Q: The target is a polyprenyl synthetase from Streptomyces, possibly just one domain of it: MSQPTPVLSDDTRTLLLQVADTLDRVQPGAAMHEAIRLARPLVLAERLHGPTEAAFAAEQDLLAAMPPVRDRQTRGEYAALLRLIVQGVAA

The starting binder is a nanobody: QLQLQESGPGLVKPSETLSLTCTVSGGSVLDDLYDWGWIRQPPGKGLEWIGDIEVDGIAKYNPSLENRVTISVDTSKNQFSLKLSSVTAADTAVYYCARSPVRRLRGGDFDVRGQGTLVTVSS

The predicted pose of the binder on its target:
């Protein structure tokens, strides 16, 4: 029984790269935190769609594509992981 | 510990620009869990949210002020600033800089605040 394989939408890819860009630009050597992982999708989704059902869907899609933060992971390392996810789906 | 300190002229002439700076110590203006903002309290009135700015450089402003207000960040000095143009006597107030957790982008729920500085608009 095959399961649907999720495909990152162009919007989700764009938002993932925006998250990664901020993490690389702003204190990339500092620790990444789960609170940041949870907060950024809401901020970006509402920026794109306003406080709508489309924003909720975009937030959930972005969260689903973002791995949990690993112990002692830096912001830059997390950004690199997000870029690989975008590339891996694109390849 | 995180501390916020306002600085700037206490007296501004009508029609000129009010300019204040907030110096952040014990933390970073680049912390993306927080927004950095300004509130004010005119004499005998309640607190009024002016605006705040997030790590991506995007500012949000009180609609009643947005045509006259600019908030900006100086990352090299760990500071953020307020400019309010075309001031009148109605802009006389105590001005506070403040930090707010993200998800609270419309003001009001600041968790750390400066001491405040009185700015008087007078001829």

How does it sit on the target?

A: Every structure and every effect on binding here is a computed prediction, not a measurement. Residues are numbered sequentially along each chain, not by an antibody scheme.

In the binder's CDR1, L30 rests on target V26 and Q27, L33 lies against A35 and I36, and D32 touches I36 and forms a salt bridge with R75. In CDR2, E54 pairs with target R40 and R47, V55 sits on V26, and I58 leans on R47. Binder D56 touches and hydrogen bonds to target T22 while pairing with R25, R40 and R47. In CDR3, R103 meets target L42. Each mutation is made in the best binder so far, called the reference, and judged against it.

Q: Binder L105, in CDR3, has no lasting contact with the target. Is L105F expected to keep, gain or lose binding?

A: It is likely to gain a great deal, and this design becomes the reference. F105 only grazes target E46, but neighboring binder R104 now lies against target F56. The ring's own contact hardly explains the gain, so it may help by settling the loop.

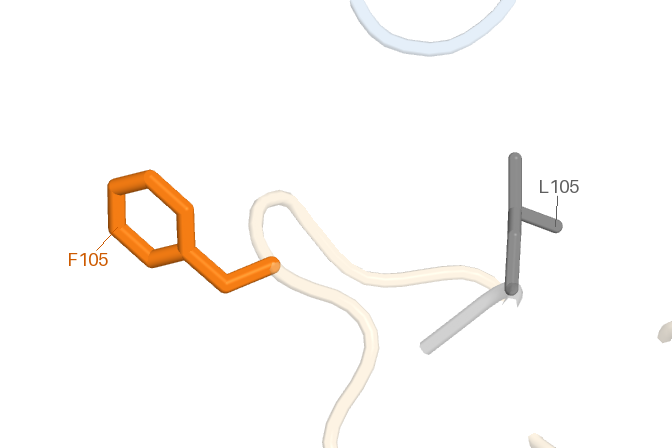
L105F with the old binder laid onto the new pose, old side chain gray and new orange; target residues, otherwise blue, are too distant to draw. Dashes in these pictures mark polar contacts in a single prediction; the discussion ignores those that don't recur across predictions.

Q: Suppose L30Y is added, replacing the CDR1 leucine on target V26 and Q27. What happens to binding?

A: It probably weakens sharply. Y30 keeps V26 but loses Q27, and binder R104 comes off target F56. The larger, more polar ring may fit this target loop less well than leucine.

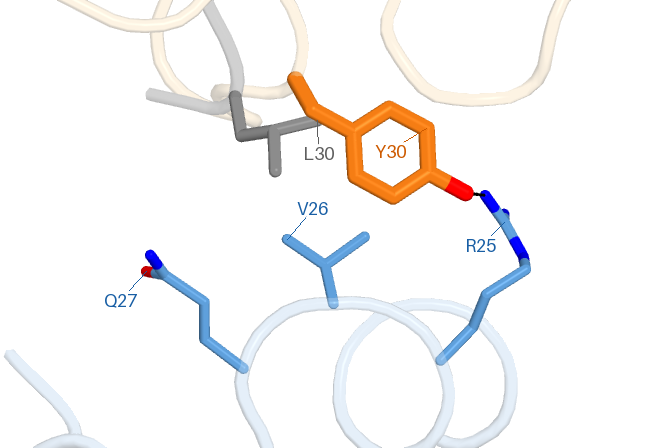
L30Y beside target R25, V26 and Q27.

Q: Binder I58, in CDR2, leans on target R47. Judging by its predicted binding, is I58T worth synthesizing?

A: No, it is expected to bind much worse. T58 still touches R47 and even adds a hydrogen bond to it, so the contacts do not explain the loss. Perhaps isoleucine better covers the arginine's nonpolar stem.

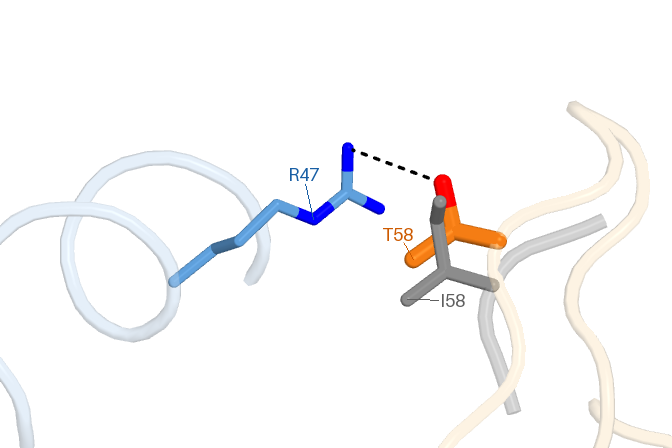
I58T beside target R47.

Q: In the reference, R103 of CDR3 just brushes target L42 and E46. Is R103A expected to improve binding?

A: No, predicted binding declines steeply. A103 makes faint contact with target A39 and L42, and binder R104 loses target F56. A long side chain here may help position the loop despite touching little itself.

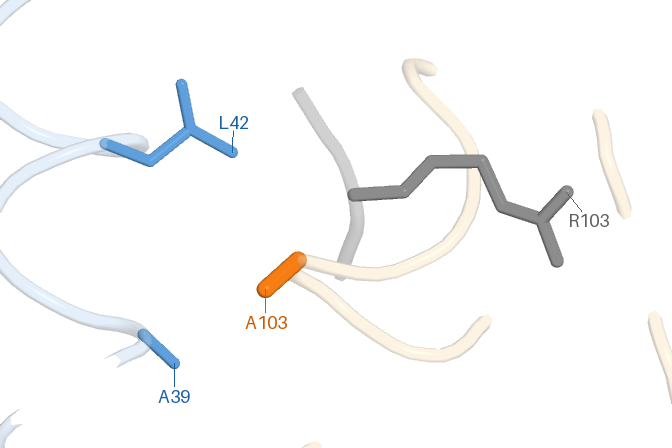
R103A with target A39 and L42.

Q: Binder V55, in CDR2, sits on target V26. Is V55A an improvement or a regression?

A: A large predicted regression. The binder can no longer be placed reliably, so there are no new contacts to trust. Removing two methyl groups probably leaves too little nonpolar surface against V26.

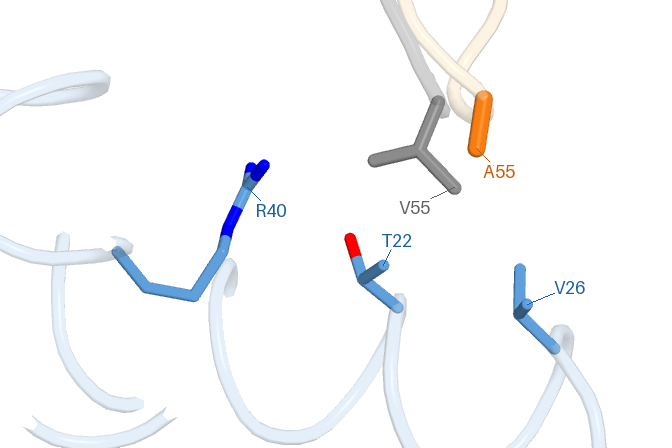
V55A with target T22, V26 and R40.

Q: Binder D56, in CDR2, hydrogen bonds to target T22 and pairs with R25, R40 and R47. Should D56E keep, gain or lose binding?

A: It is likely to lose heavily, and its bound position is uncertain. Glutamate keeps the charge but adds a methylene, which may push the carboxylate past the spot where these partners converge.

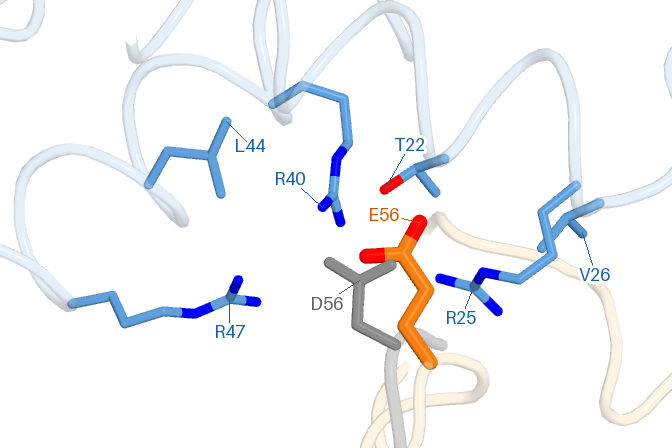
D56E laid onto the earlier design's pose, with target T22, R25, R40 and R47.

Q: Suppose L33W replaces the CDR1 leucine lying against target A35 and I36. What happens?

A: Binding probably weakens greatly, and no dependable complex emerges. Leucine suits this nonpolar stretch of helix, whereas the broad, rigid indole may be too large to lie against it.

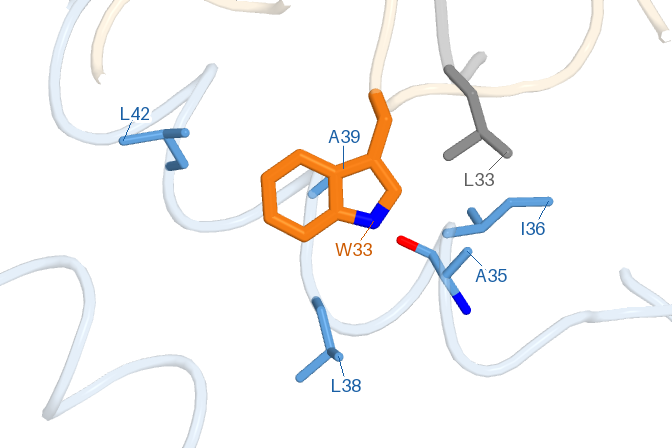
L33W with target A35, I36, L38, A39 and L42.

Q: Is D56W worth making? It puts an aromatic ring where the binder's aspartate meets target T22 and the arginines.

A: No, it probably binds far worse, and where it sits is unclear. Tryptophan cannot form those salt bridges, and its bulk likely crowds the site, outweighing any stacking with arginine.

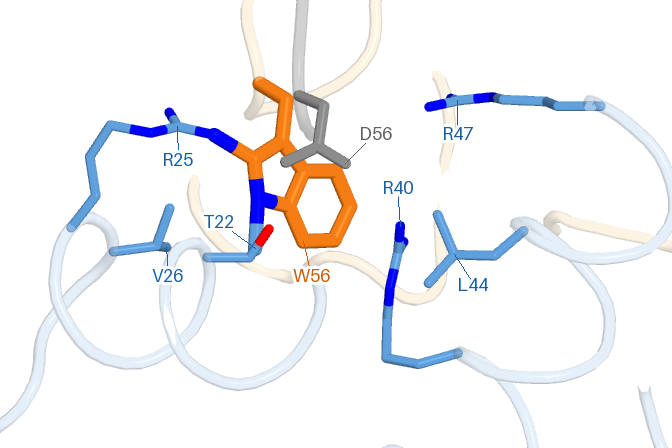
D56W with target T22, R25, R40 and R47.

Q: V55W enlarges the binder residue resting on target V26. Does it improve on the reference?

A: No, modelled binding falls a long way, with no trustworthy arrangement of the two chains. Since alanine also fares badly, this position seems to need a side chain of about valine's size and shape.

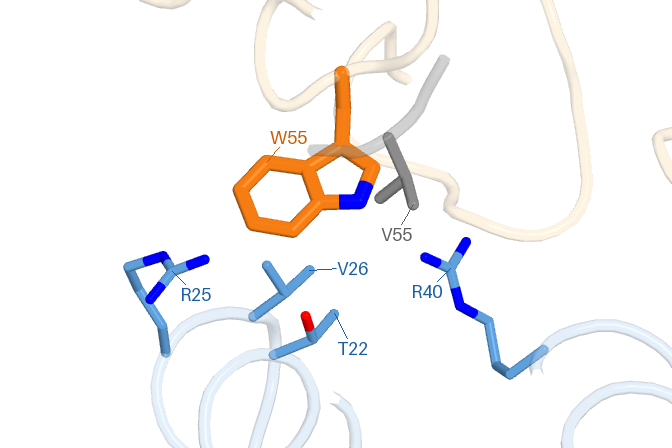
V55W with target T22, R25, V26 and R40.

Q: Binder R104, in CDR3, lies against target L42 and F56 and forms a salt bridge with E59. Is R104K an improvement or a regression?

A: A major regression in predicted binding. K104 holds no steady contact with the target. Charge alone seems insufficient: arginine's longer reach and flat guanidinium may let it pack and pair at once.

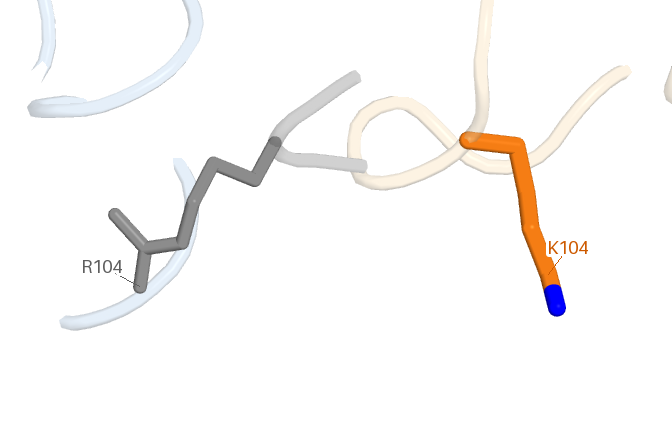
R104K with the old binder laid onto the new pose and no target residue near enough to draw.

Q: D56N swaps an acid for an amide where the binder meets target T22, R25, R40 and R47. Is it expected to keep, gain or lose binding?

A: It is likely to lose a lot. N56 touches and hydrogen bonds to T22 and R25, but the salt bridges vanish, and binder D32 slips off target I36. Together with the glutamate and tryptophan designs, this suggests the site needs both negative charge and a short side chain.

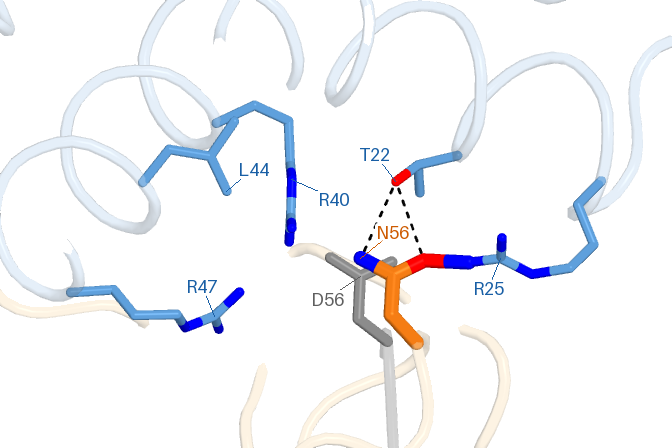
D56N with target T22, R25, R40 and R47.

Q: Binder D32, in CDR1, touches target I36 and pairs with R75. What happens if D32Y is introduced?

A: Probably little change in binding, so the reference keeps D32. Y32 hydrogen bonds to the backbone of target T22 and V26 and lies against T22, L23, V26, I36, R40 and R75. These contacts may only repay the lost salt bridge.

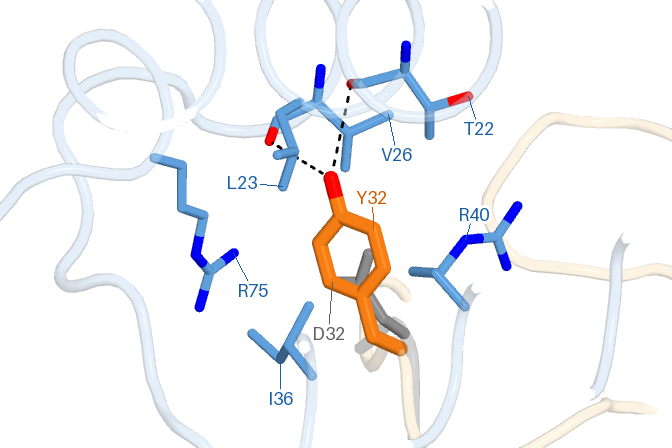
D32Y among target T22, L23, V26, I36, R40 and R75.

Q: In the reference, E54 of CDR2 pairs with target R47. Is E54M worth synthesizing?

A: No, it is predicted to bind much more weakly, and its placement is unreliable. Methionine has a similar length but no charge, which likely leaves this arginine-rich surface short of an acidic partner.

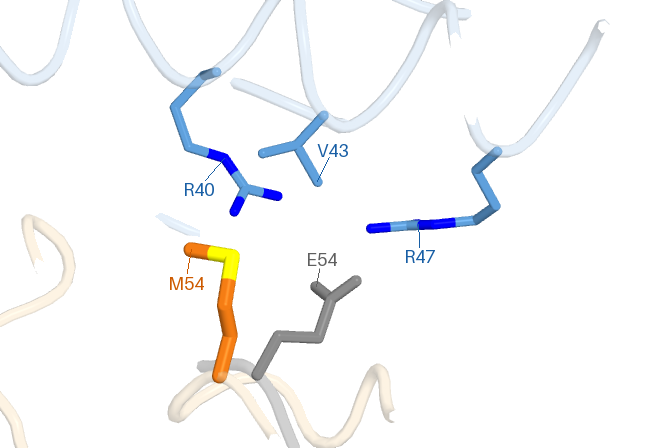
E54M with target R40, V43 and R47.

Q: D32K reverses the binder's charge next to target I36 and R75. Does modelled binding improve?

A: No, it is predicted to drop sharply, with no convincing bound structure. Neutral tyrosine is tolerated here, so the likely trouble is that lysine repels R75 while offering nothing to replace the salt bridge.

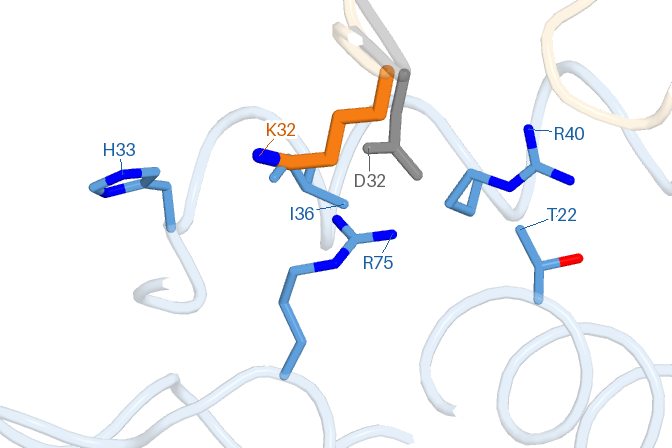
D32K laid onto the earlier design's pose, with target I36, R40 and R75.

Q: R103K changes the binder arginine that grazes target L42 and E46. Is that an improvement or a regression?

A: Neither; it is predicted to perform on par, and R103 stays. K103 brushes the same residues, while binder F105 gains contact with target P51. Given the result with alanine, a long, positive side chain of either kind seems to suffice.

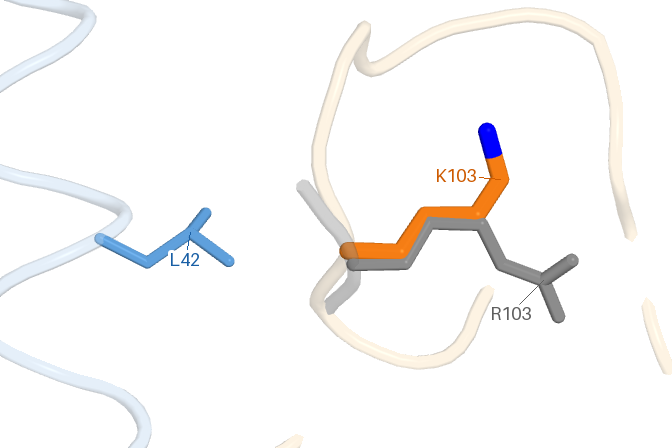
R103K beside target L42.

Q: R104Y replaces the binder arginine on target L42, F56 and E59. Should it keep, gain or lose binding?

A: It is likely to lose by a wide margin. Y104 finds no lasting partner, and binder L30 loses target V26. Tyrosine offers a flat surface, but that apparently cannot hold this spot without a charge for E59.

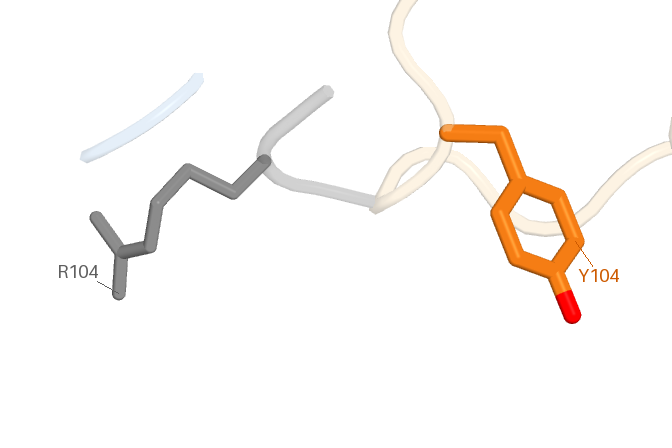
R104Y with the old binder laid onto the new pose and no target residue in drawing range.

Q: Suppose E54D shortens the binder acid that pairs with target R47. What happens to binding?

A: It likely improves greatly, making L105F/E54D the reference. D54 keeps the R47 salt bridge. Binder V55 gains a backbone hydrogen bond with target R25, binder D56 settles against target R47, and binder F105 meets target P51. Packing is lost between binder L30 and target Q27, and between binder D56 and target T22. The shorter acid may let CDR2 seat more snugly while keeping the charge that methionine lacks.

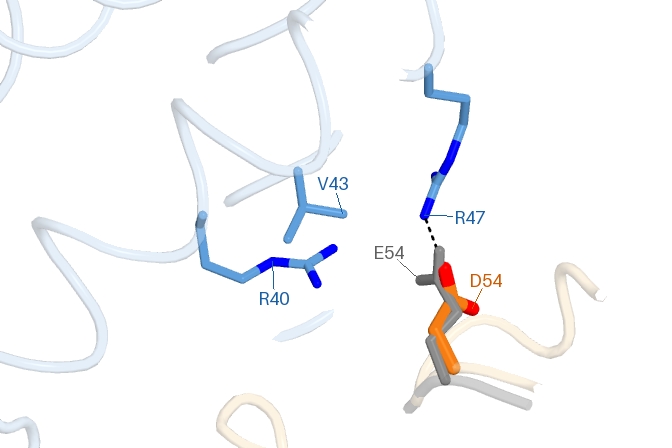
E54D with target R40, V43 and R47.

Q: In this reference, binder R103 still only skims target L42 and E46. Is R103G worth making?

A: No, it probably binds far worse. G103 has no stable contact, binder R104 loses target L42 and E59, and binder V55 loses its backbone hydrogen bond with target R25. Glycine may loosen CDR3, which fits a supporting role that lysine can fill and alanine cannot.

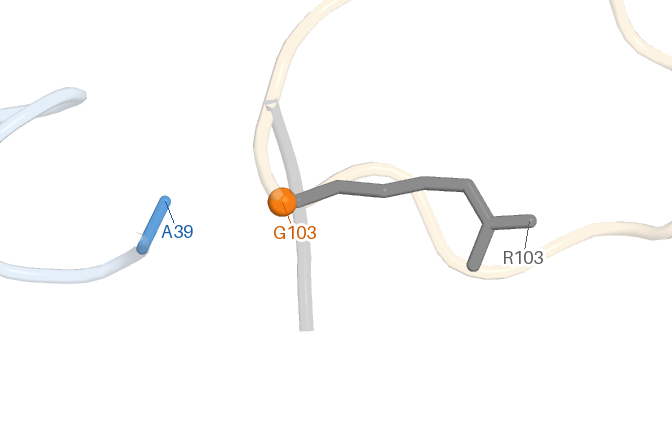
R103G with the old binder laid onto the new pose, near target A39.

Q: Binder R104 now rests on target L42 and pairs with E59. Does R104M improve on the reference?

A: No, computed binding declines severely. M104 makes no persistent contact, and binder F105 loses both its backbone hydrogen bond to target E46 and its contact with P51. Lysine, tyrosine and methionine each mimic part of arginine, but the site seems to need its reach, flat head and charge together.

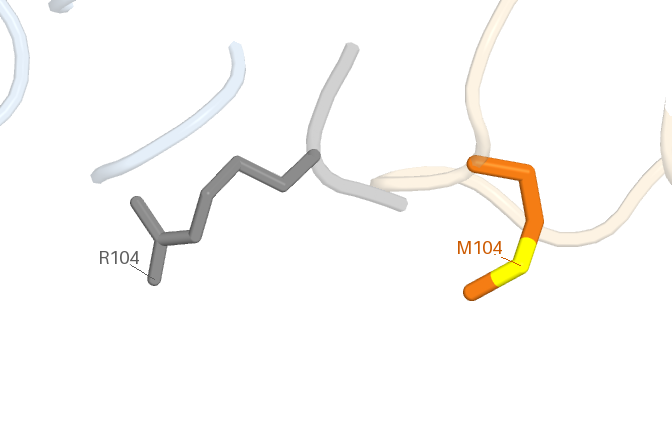
R104M with the old binder laid onto the new pose and no target residue close enough to show.

Q: Which design is best overall?

A: L105F/E54D, which is predicted to bind far better than the start and has a confidently modelled interface. Its sequence is: QLQLQESGPGLVKPSETLSLTCTVSGGSVLDDLYDWGWIRQPPGKGLEWIGDIDVDGIAKYNPSLENRVTISVDTSKNQFSLKLSSVTAADTAVYYCARSPVRRFRGGDFDVRGQGTLVTVSS

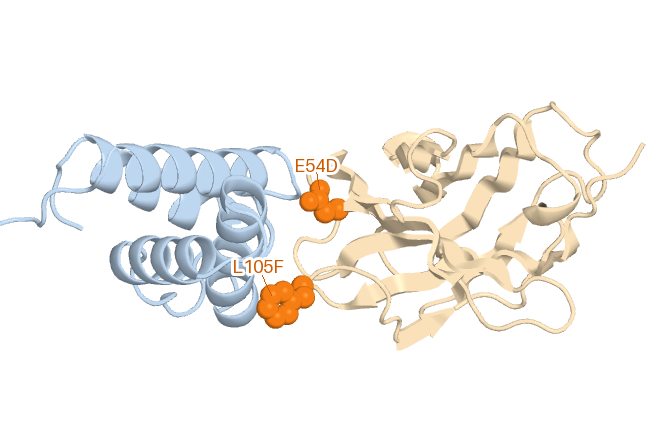
The whole final complex, target pale blue and binder pale orange, with the side chains that differ from the start as orange spheres.

Q: What does this target want from a binder?

A: The predictions favor short acids in CDR2 facing the target's arginines: D54 for R47, and D56 for R25, R40 and R47, with a hydrogen bond to T22. Around them they favor medium-sized aliphatic side chains, with binder L33 on target A35 and I36, V55 on T22 and V26, and I58 on R47. Leucine is also preferred to tyrosine at binder position 30, although it is not among the final design's contacts.

In CDR3, they favor arginine at 104 for target L42 and E59, phenylalanine at 105 beside target E46 and P51, and arginine or lysine at 103, apparently as support. Binder V102 rests on target V43, but no mutation tests it. Binder position 32 accepts aspartate or tyrosine.

They disfavor removing the charge at binder 54 or 56, longer acids at either, tryptophan at 33, 55 or 56, very small residues at 55 or 103, threonine at 58, lysine at 32, and every replacement tried for R104.